Biochemist: The target is the transcriptional antiterminator Rof (Rho-off), from Gammaproteobacteria.

Its sequence is: MSDDNDDHYQAISCADYSRYEMWILHGQRLQLAWRDARGQEYIGLLQPLDLQSRSGQEFLIARPVSGGDTLHIRLDRILRCNPDET

The starting minibinder is: NSDIIVSARRFLELAEKEAARRSPALLLGVDAIKEAFEEAGITDGDAEVTFAIVANAGRNLRKKKGDSEEMKLRIEQMRELRKFVFDYLAAQ

The two are predicted to dock like this:
């Protein structure tokens, strides 16, 4: 199993980036599917809070609506993202 | 809405007026936007910008300058000004 150092970051499109910015601005909850650095997949309803850049990588900062700690999800590890219609 | 188009000059005028009216902290946000535009090659005041273009200029600045606590504050200020300007334009 590869670790974080083997998975080179691939920048997302300008269009996708601006959609995240718009969703953060409007407080839009997101139905998100993502993977972690070890390949484990997750699904959740998240409140997006910020976009951050660290060491050449970009992250969505989001809080699970169900509770728990704020997540830092690398943007290129997001598998699907849809605004929550409810 | 994300389809609004405004000149870079008009965007900066509106942002600067709001910052000057509200607080010195937001004036730092105006400076950050000017730097972001310069780094993105938006140097012509007649150049047209949208929400996406301004947001990606800020993204580019953050990628180039790093994610210090000062940069996080600048990004928050830029977001606040961007929100103000596009909300203002949408209400016209």
């Amino acid at each position: 199993m590869s670790d974080d150092n083997d998975d080179h970051y691939q920048a997302i499109s300008c269009a996708d980036y601006s959609r995240y910015e718009m969703w953060i601005l409007h407080g839009q909850r997101l139905q998100l599917a993502w993977r972690d650095a070890r390949g484990q997949e997750y699904i959740g309803l998240l409140q997006p809070l910020d976009l951050q850049s660290r060491s050449g990588q970009e992250f969505l900062i989001a809080r699970p609506v169900s509770g728990g700690d704020t997540l830092h999800i690398r943007l290129d590890r997001i598998l699907r993202c849809n605004p929550d219609e409810t | 809405n994300s389809d609004i188009i405004v000149s870079a000059r008009r965007f900066l005028e509106l942002a600067e007026k709001e910052a000057a009216r509200r607080s010195p902290a937001l004036l730092l946000g105006v400076d950050a936007i000017k730097e972001a535009f310069e780094e993105a090659g938006i140097t012509d005041g007649d150049a047209e910008v949208t929400f996406a273009i301004v947001a990606n200029a800020g993204r580019n600045l953050r990628k180039k300058k790093g994610d210090s606590e000062e940069m996080k504050l600048r990004i928050e200020q830029m977001r606040e000004l961007r929100k103000f300007v596009f909300d203002y334009l949408a209400a016209q």

Structural biologist: Every structure and outcome here is a computed prediction, with no laboratory measurement behind it.

Biochemist: Can a variant with aspartate in place of the binder's Asn56 and glutamate in place of Arg62 out-bind the starting design?

Structural biologist: No, it is predicted to fall far short. Originally, Asn56 hydrogen-bonds to the target's backbone at Cys14, and Arg62 does so at Leu51. The variant has no reliable placement. Two new negative charges may suit this acidic surface poorly, though their effects can't be separated.

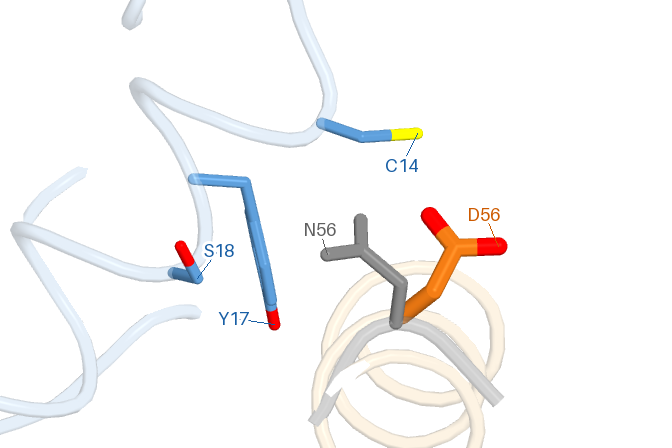
Aspartate in place of Asn56 is overlaid on the earlier pose, with the old side chain gray, the new one orange, and target Cys14, Tyr17 and Ser18 blue. The close-ups each come from a single predicted structure, whose polar contacts are dashed; the text goes by what most predictions agree on, which may be fewer bonds.

Biochemist: Do histidine in place of Arg22, serine in place of Ala40 and leucine in place of Lys63 reduce the binder's affinity?

Structural biologist: Yes, predicted affinity drops sharply. Leucine rests against target Glu58 as lysine does, and the other two positions make no lasting target contact before or after. The contacts don't explain the loss.

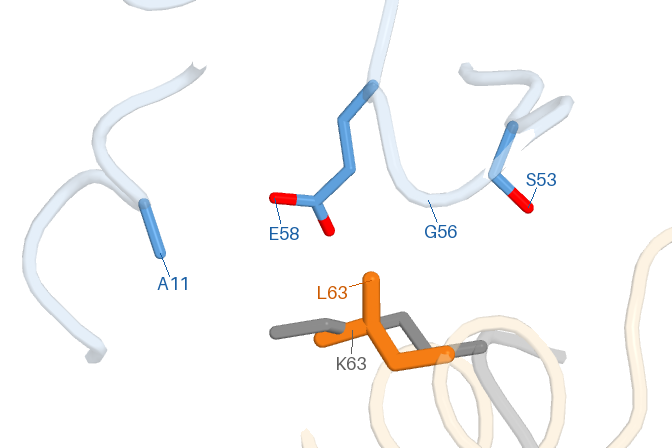
Leucine in place of Lys63 appears with target Ser53, Gly56 and Glu58.

Biochemist: How would alanine in place of Phe51 and methionine in place of Lys83 change the interaction?

Structural biologist: They would be expected to weaken it greatly. In the baseline, Phe51 lies against target Glu21, Met22 and Leu25, and Lys83 also touches Leu25. No convincing complex emerges for the variant, plausibly because alanine can't cover that partly hydrophobic patch, although the methionine may contribute.

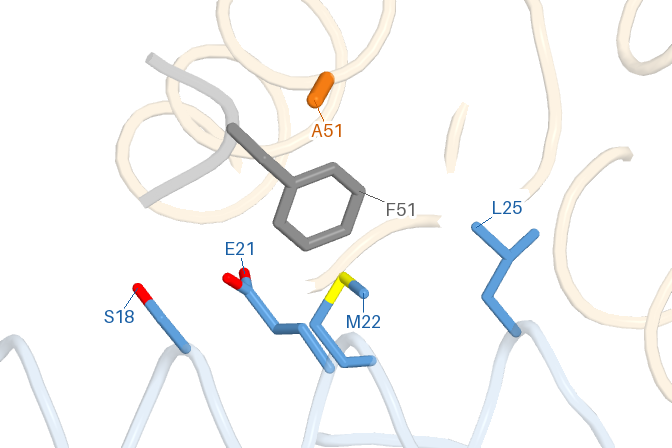
Alanine in place of Phe51 is shown with target Glu21, Met22 and Leu25.

Biochemist: Can a variant with isoleucine in place of Ala55 and tyrosine in place of Arg79 out-bind the baseline?

Structural biologist: No, its modelled binding is far poorer, and its placement is uncertain. Ala55 fits against target Glu21, while Arg79 forms salt bridges with target Glu21 and Asp50. Isoleucine may crowd the site, and tyrosine lacks the charge for those bridges.

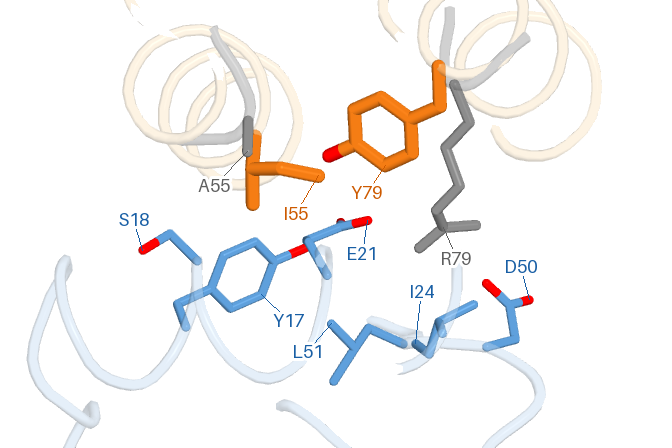
Tyrosine in place of Arg79 and isoleucine in place of Ala55 are overlaid on the earlier pose with target Glu21 and Asp50.

Biochemist: Do valine in place of Phe51, glutamate in place of Arg59 and methionine in place of Arg82 reduce affinity?

Structural biologist: Yes, the predicted reduction is large, with no dependable pose. The baseline's Arg59 meets the target through Ile12's backbone, Tyr17 and a salt bridge to Glu58, which glutamate would probably repel. The binder also loses its Phe51 ring and Arg82's bridge to target Glu21, so no single change takes the blame.

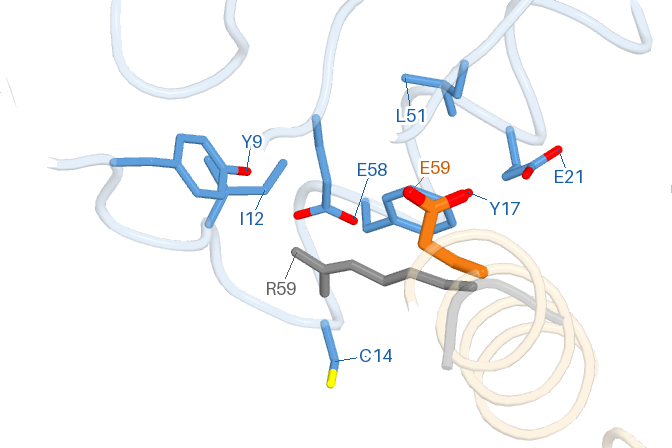
Glutamate in place of Arg59 is overlaid on the earlier pose with target Ile12, Tyr17 and Glu58.

Biochemist: How would leucine in place of Lys63, alone, change the interaction?

Structural biologist: It would strengthen it, by prediction, and this becomes the baseline. Both side chains touch target Glu58, but lysine makes no salt bridge there, so leucine may offer similar packing without the cost of shielding a charge from water. The earlier loss with this leucine now points to the changes at binder positions 22 or 40.

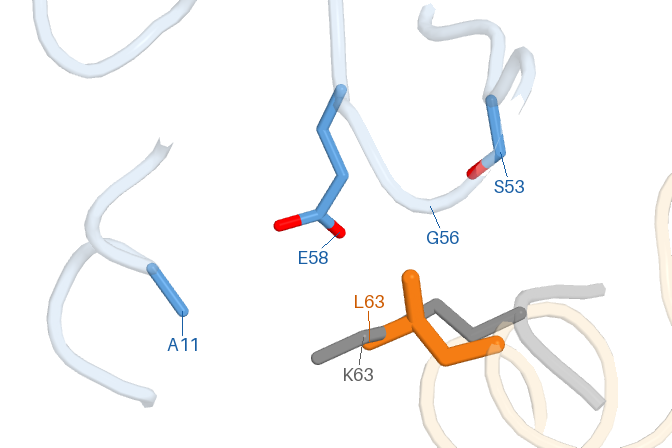
Leucine in place of Lys63 is drawn with target Ala11, Ser53, Gly56 and Glu58.

Biochemist: Can a variant with threonine in place of Met71 and lysine in place of Arg74 out-bind that baseline?

Structural biologist: No, it falls far short in the prediction. Neither position steadily touches the target in either design, yet the binder shifts. Phe51 leaves target Glu21 and Met22, and Ala55 leaves Glu21, although Arg82 gains a hydrogen bond to target Ser18. Perhaps the original residues support the arrangement of the binder's helices.

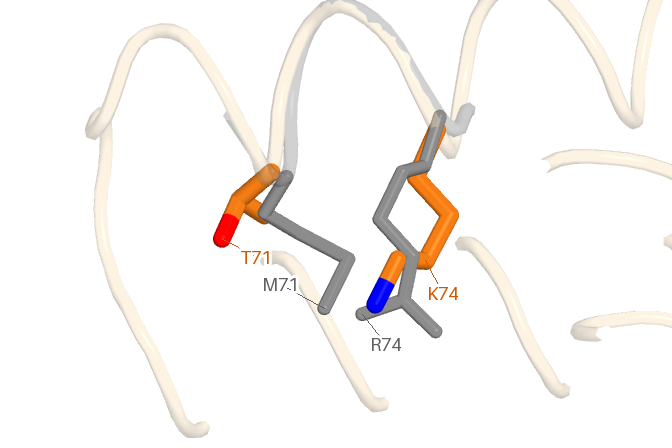
Threonine in place of Met71 and lysine in place of Arg74 are shown with the old binder overlaid on the new pose.

Biochemist: Do lysine in place of the binder's Arg21 and methionine in place of its Gly58 reduce affinity?

Structural biologist: Yes, computed affinity falls steeply. Both positions stay without stable target contacts, while binder Arg62 gains a hydrogen bond to target Tyr17 and a salt bridge to Glu21. Those gains leave the decline unexplained.

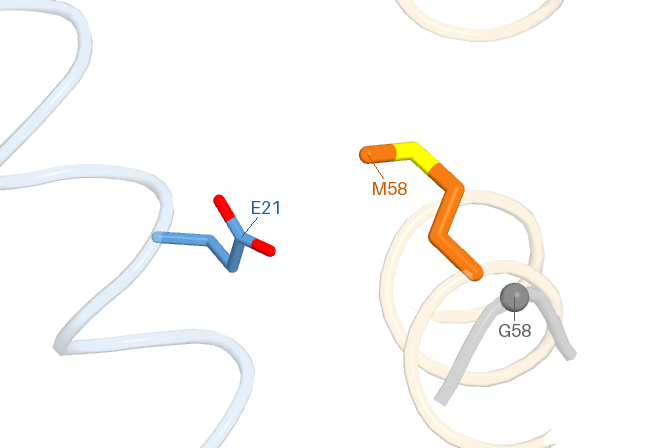
Methionine in place of Gly58 appears with target Glu21.

Biochemist: How would serine in place of Ala52 and methionine in place of Arg82 change the interaction?

Structural biologist: They are predicted to strengthen it, and both carry forward. Alanine only grazes target Ser18, whereas serine's hydroxyl allows a hydrogen bond. Binder Asp67 also gains a bond to the backbone of target Ser53. Methionine gives up the salt bridge to target Glu21, so that bridge seems dispensable here, though either change could drive the gain.

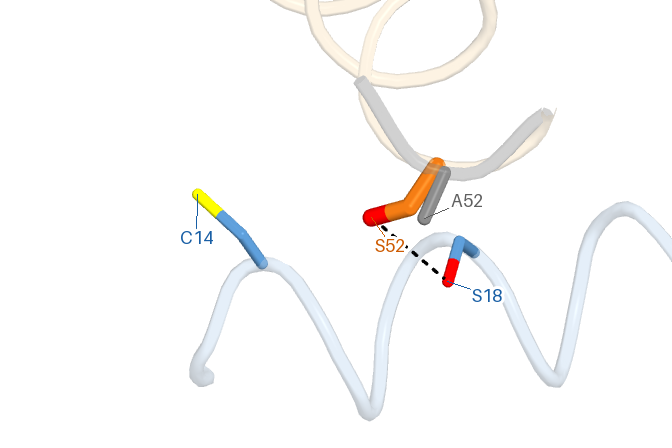
Serine in place of Ala52 is shown with target Cys14 and Ser18.

Biochemist: Can a variant with methionine in place of Gly58, isoleucine in place of Leu61 and glutamine in place of Glu80 out-bind the baseline?

Structural biologist: Yes, in the prediction it can, and all three are kept. None holds a target contact before or after, suggesting an indirect effect. Binder Lys83 now touches target His26 and binder Asp87 hydrogen-bonds to it, while Ser52 loses its bond to target Ser18. Methionine generally favors helices more than glycine does, but it also appears in a losing variant, so its contribution is unclear.

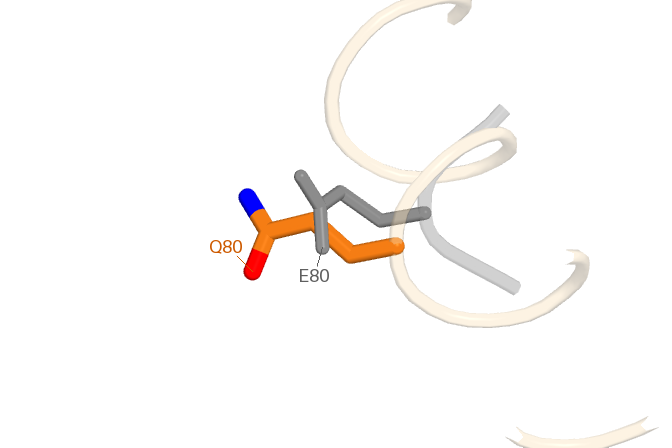
Glutamine in place of Glu80 is shown with no target residue close enough to draw.

Biochemist: Do valine in place of Leu12, glutamine in place of Asn56 and methionine in place of Ile75 reduce the binder's affinity?

Structural biologist: Yes, they reduce predicted affinity. Glutamine keeps asparagine's contacts with target Cys14, position 75 loses a faint touch on target Asp50, and position 12 stays out of the interface. Despite new hydrogen bonds elsewhere, Phe51 and Ala55 lose their packing against target Ser18, as does Lys83 against target His26, suggesting a looser fit.

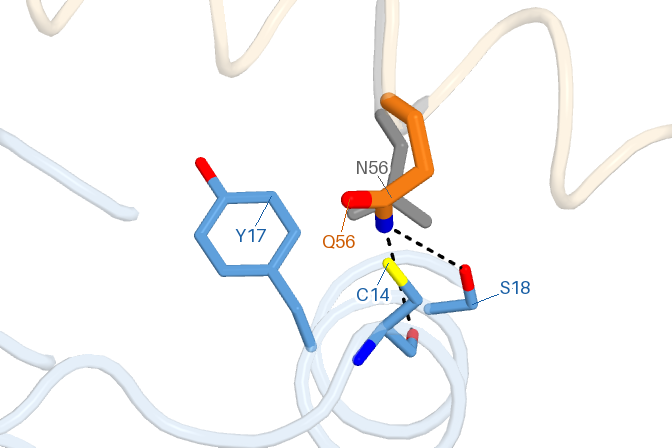
Glutamine in place of Asn56 appears with target Cys14, Tyr17 and Ser18.

Biochemist: How would glutamine in place of Asn56 change the interaction by itself?

Structural biologist: It would be expected to weaken it. The bond to target Cys14 survives, and Ser52 regains its bond to target Ser18, but Phe51 no longer rests against that serine. Glutamine's extra carbon may preserve the backbone bond at the expense of nearby packing.

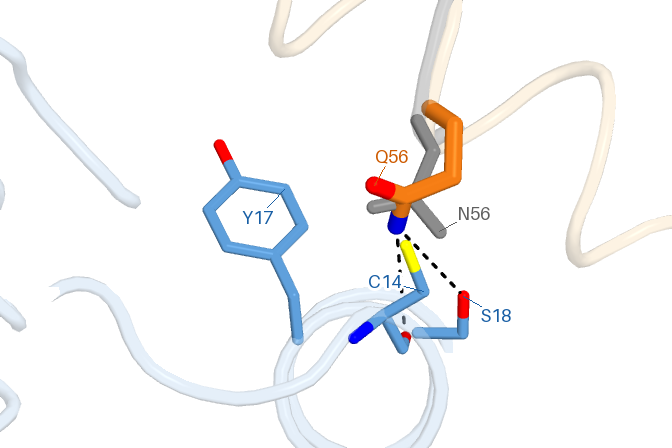
Glutamine in place of Asn56 is drawn with target Cys14, Tyr17 and Ser18.

Biochemist: Can a variant with isoleucine in place of Thr50 out-bind the baseline?

Structural biologist: No, it is predicted to fall short. Neither side chain at this binder loop position consistently reaches the target. Arg62 gains packing against target Leu51, but Lys83 and Asp87 both let go of target His26, which may account for the loss.

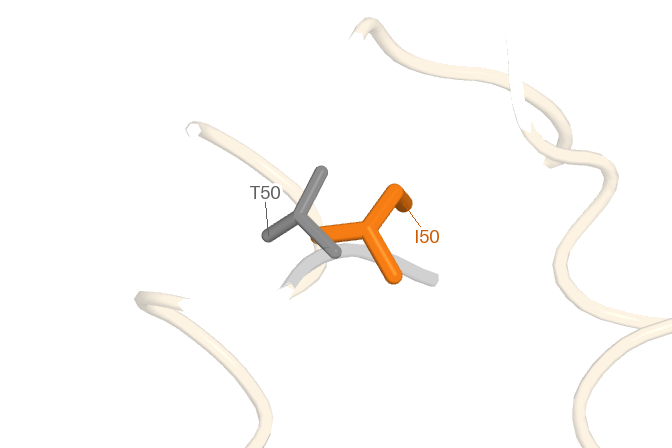
Isoleucine in place of Thr50 is shown with no target residue near enough to draw.

Biochemist: Do lysine in place of Arg21, serine in place of Ala40 and glutamine in place of Asn56 reduce the binder's affinity?

Structural biologist: Yes, modelled affinity drops greatly. Glutamine still touches target Cys14 but lacks the backbone hydrogen bond. Binder Asp67 also loses target Gln52 and Ser53, and Lys83 loses target His26. Positions 21 and 40 remain off the interface, yet the loss exceeds that with glutamine alone, so one or both probably matter indirectly.

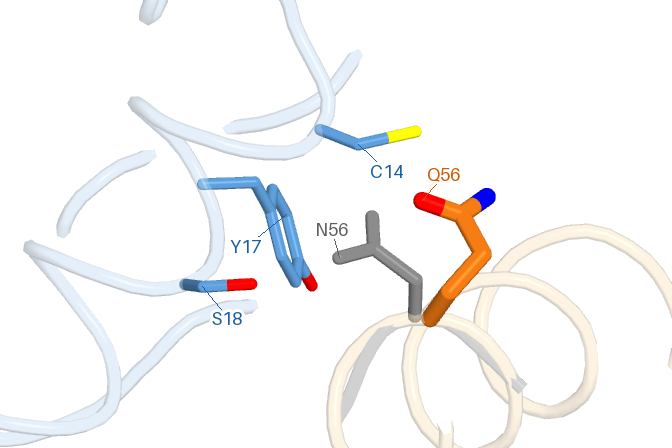
Glutamine in place of Asn56 is shown with target Cys14, Tyr17 and Ser18.

Biochemist: How would histidine in place of Arg79 change the interaction?

Structural biologist: It would weaken it severely, according to the prediction. Arginine bridges target Glu21 and Asp50 and lies against Ile24. Histidine hydrogen-bonds to Glu21 and touches target Leu25, but forms neither salt bridge. Shorter and mostly neutral, it apparently can't serve both acids.

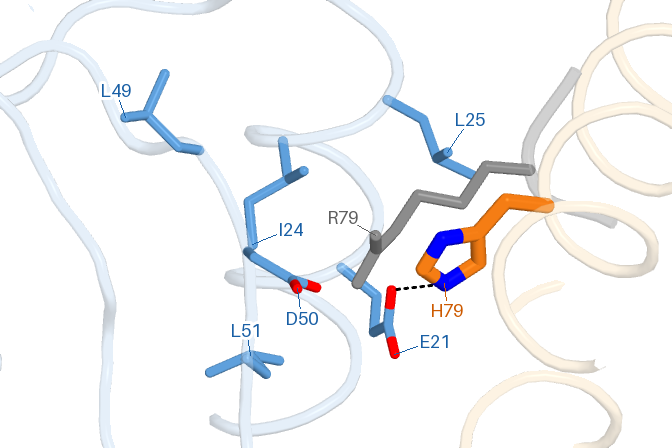
Histidine in place of Arg79 appears with target Glu21, Ile24, Leu25 and Asp50.

Biochemist: Can a variant with tyrosine in place of Ala47, glutamine in place of Asn56 and lysine in place of Arg74 out-bind the baseline?

Structural biologist: No, its computed binding is weaker. Positions 47 and 74 make no lasting target contact either way, and glutamine retains the hold on target Cys14. Phe51 loses target Ser18, as with glutamine alone, and both contacts with target His26 disappear, which may contribute.

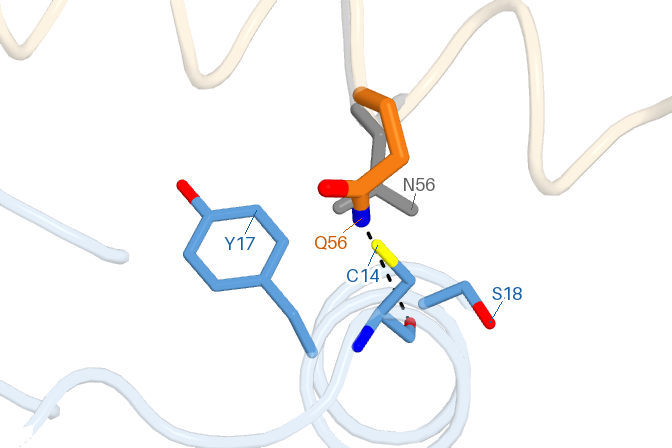
Glutamine in place of Asn56 is pictured with target Cys14, Tyr17 and Ser18.

Biochemist: Does isoleucine in place of Asn56 reduce affinity?

Structural biologist: Yes, predicted affinity falls by a large margin. Isoleucine's side chain can't hydrogen-bond to target Cys14 and merely brushes Ser18. The binder shifts, with Phe51 and Ala55 losing their packing against target Ser18, and Arg59 against target Glu58. Asparagine's amide thus seems to help position this helix.

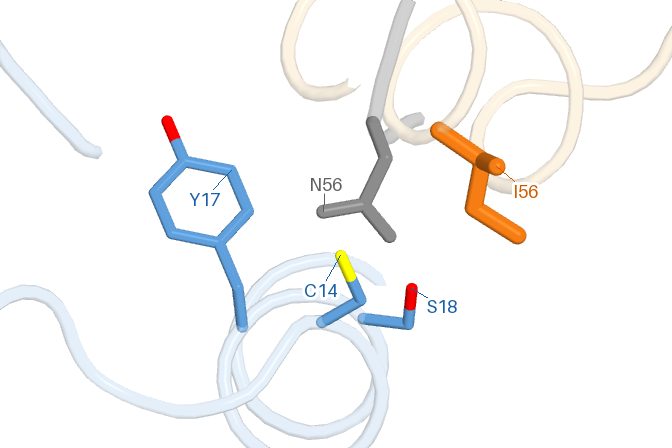
Isoleucine in place of Asn56 is shown with target Cys14, Tyr17 and Ser18.

Biochemist: Which design is best overall?

Structural biologist: The one carrying Ser52, Met58, Ile61, Leu63, Gln80 and Met82. It is predicted to bind far better than the start, with a confidently modelled interface.

Its sequence is: NSDIIVSARRFLELAEKEAARRSPALLLGVDAIKEAFEEAGITDGDAEVTFSIVANAMRNIRLKKGDSEEMKLRIEQMRQLMKFVFDYLAAQ

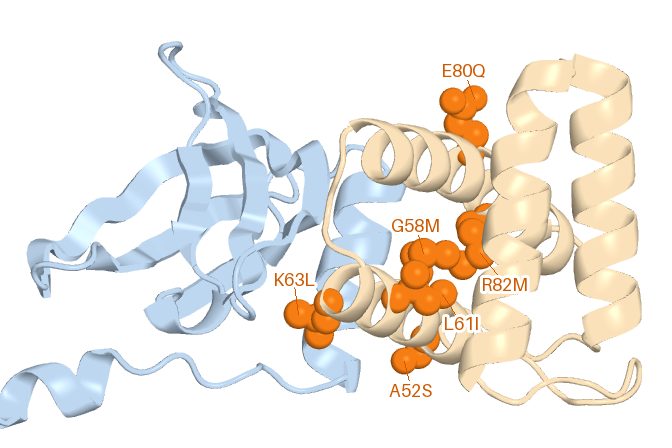
The final complex shows the target in pale blue and the binder in pale orange, with side chains that differ from the start as orange spheres.

Biochemist: What does this target want from a binder?

Structural biologist: The predictions favor an interface built on the binder's third and fourth helices. Single changes give the clearest support for three residues: a long, positive arginine at 79 spanning target Glu21 and Asp50, a short asparagine amide at 56 for the backbone of target Cys14, and a nonpolar leucine at 63 against target Gly56 and Glu58.

Less directly, they favor an aromatic ring at 51 over target Met22 and Leu25, a small residue at 55, and arginines at 59 and 62 paired with target Glu58 and Asp50, respectively. At the edges, binder Asp67 meets target Ser53, while Lys83 and Asp87 reach target His26.

They disfavor acidic residues facing this acidic site, histidine at 79, and a longer or nonpolar side chain at 56. Changes away from the interface also need care, since even conservative ones can accompany large losses in predicted binding.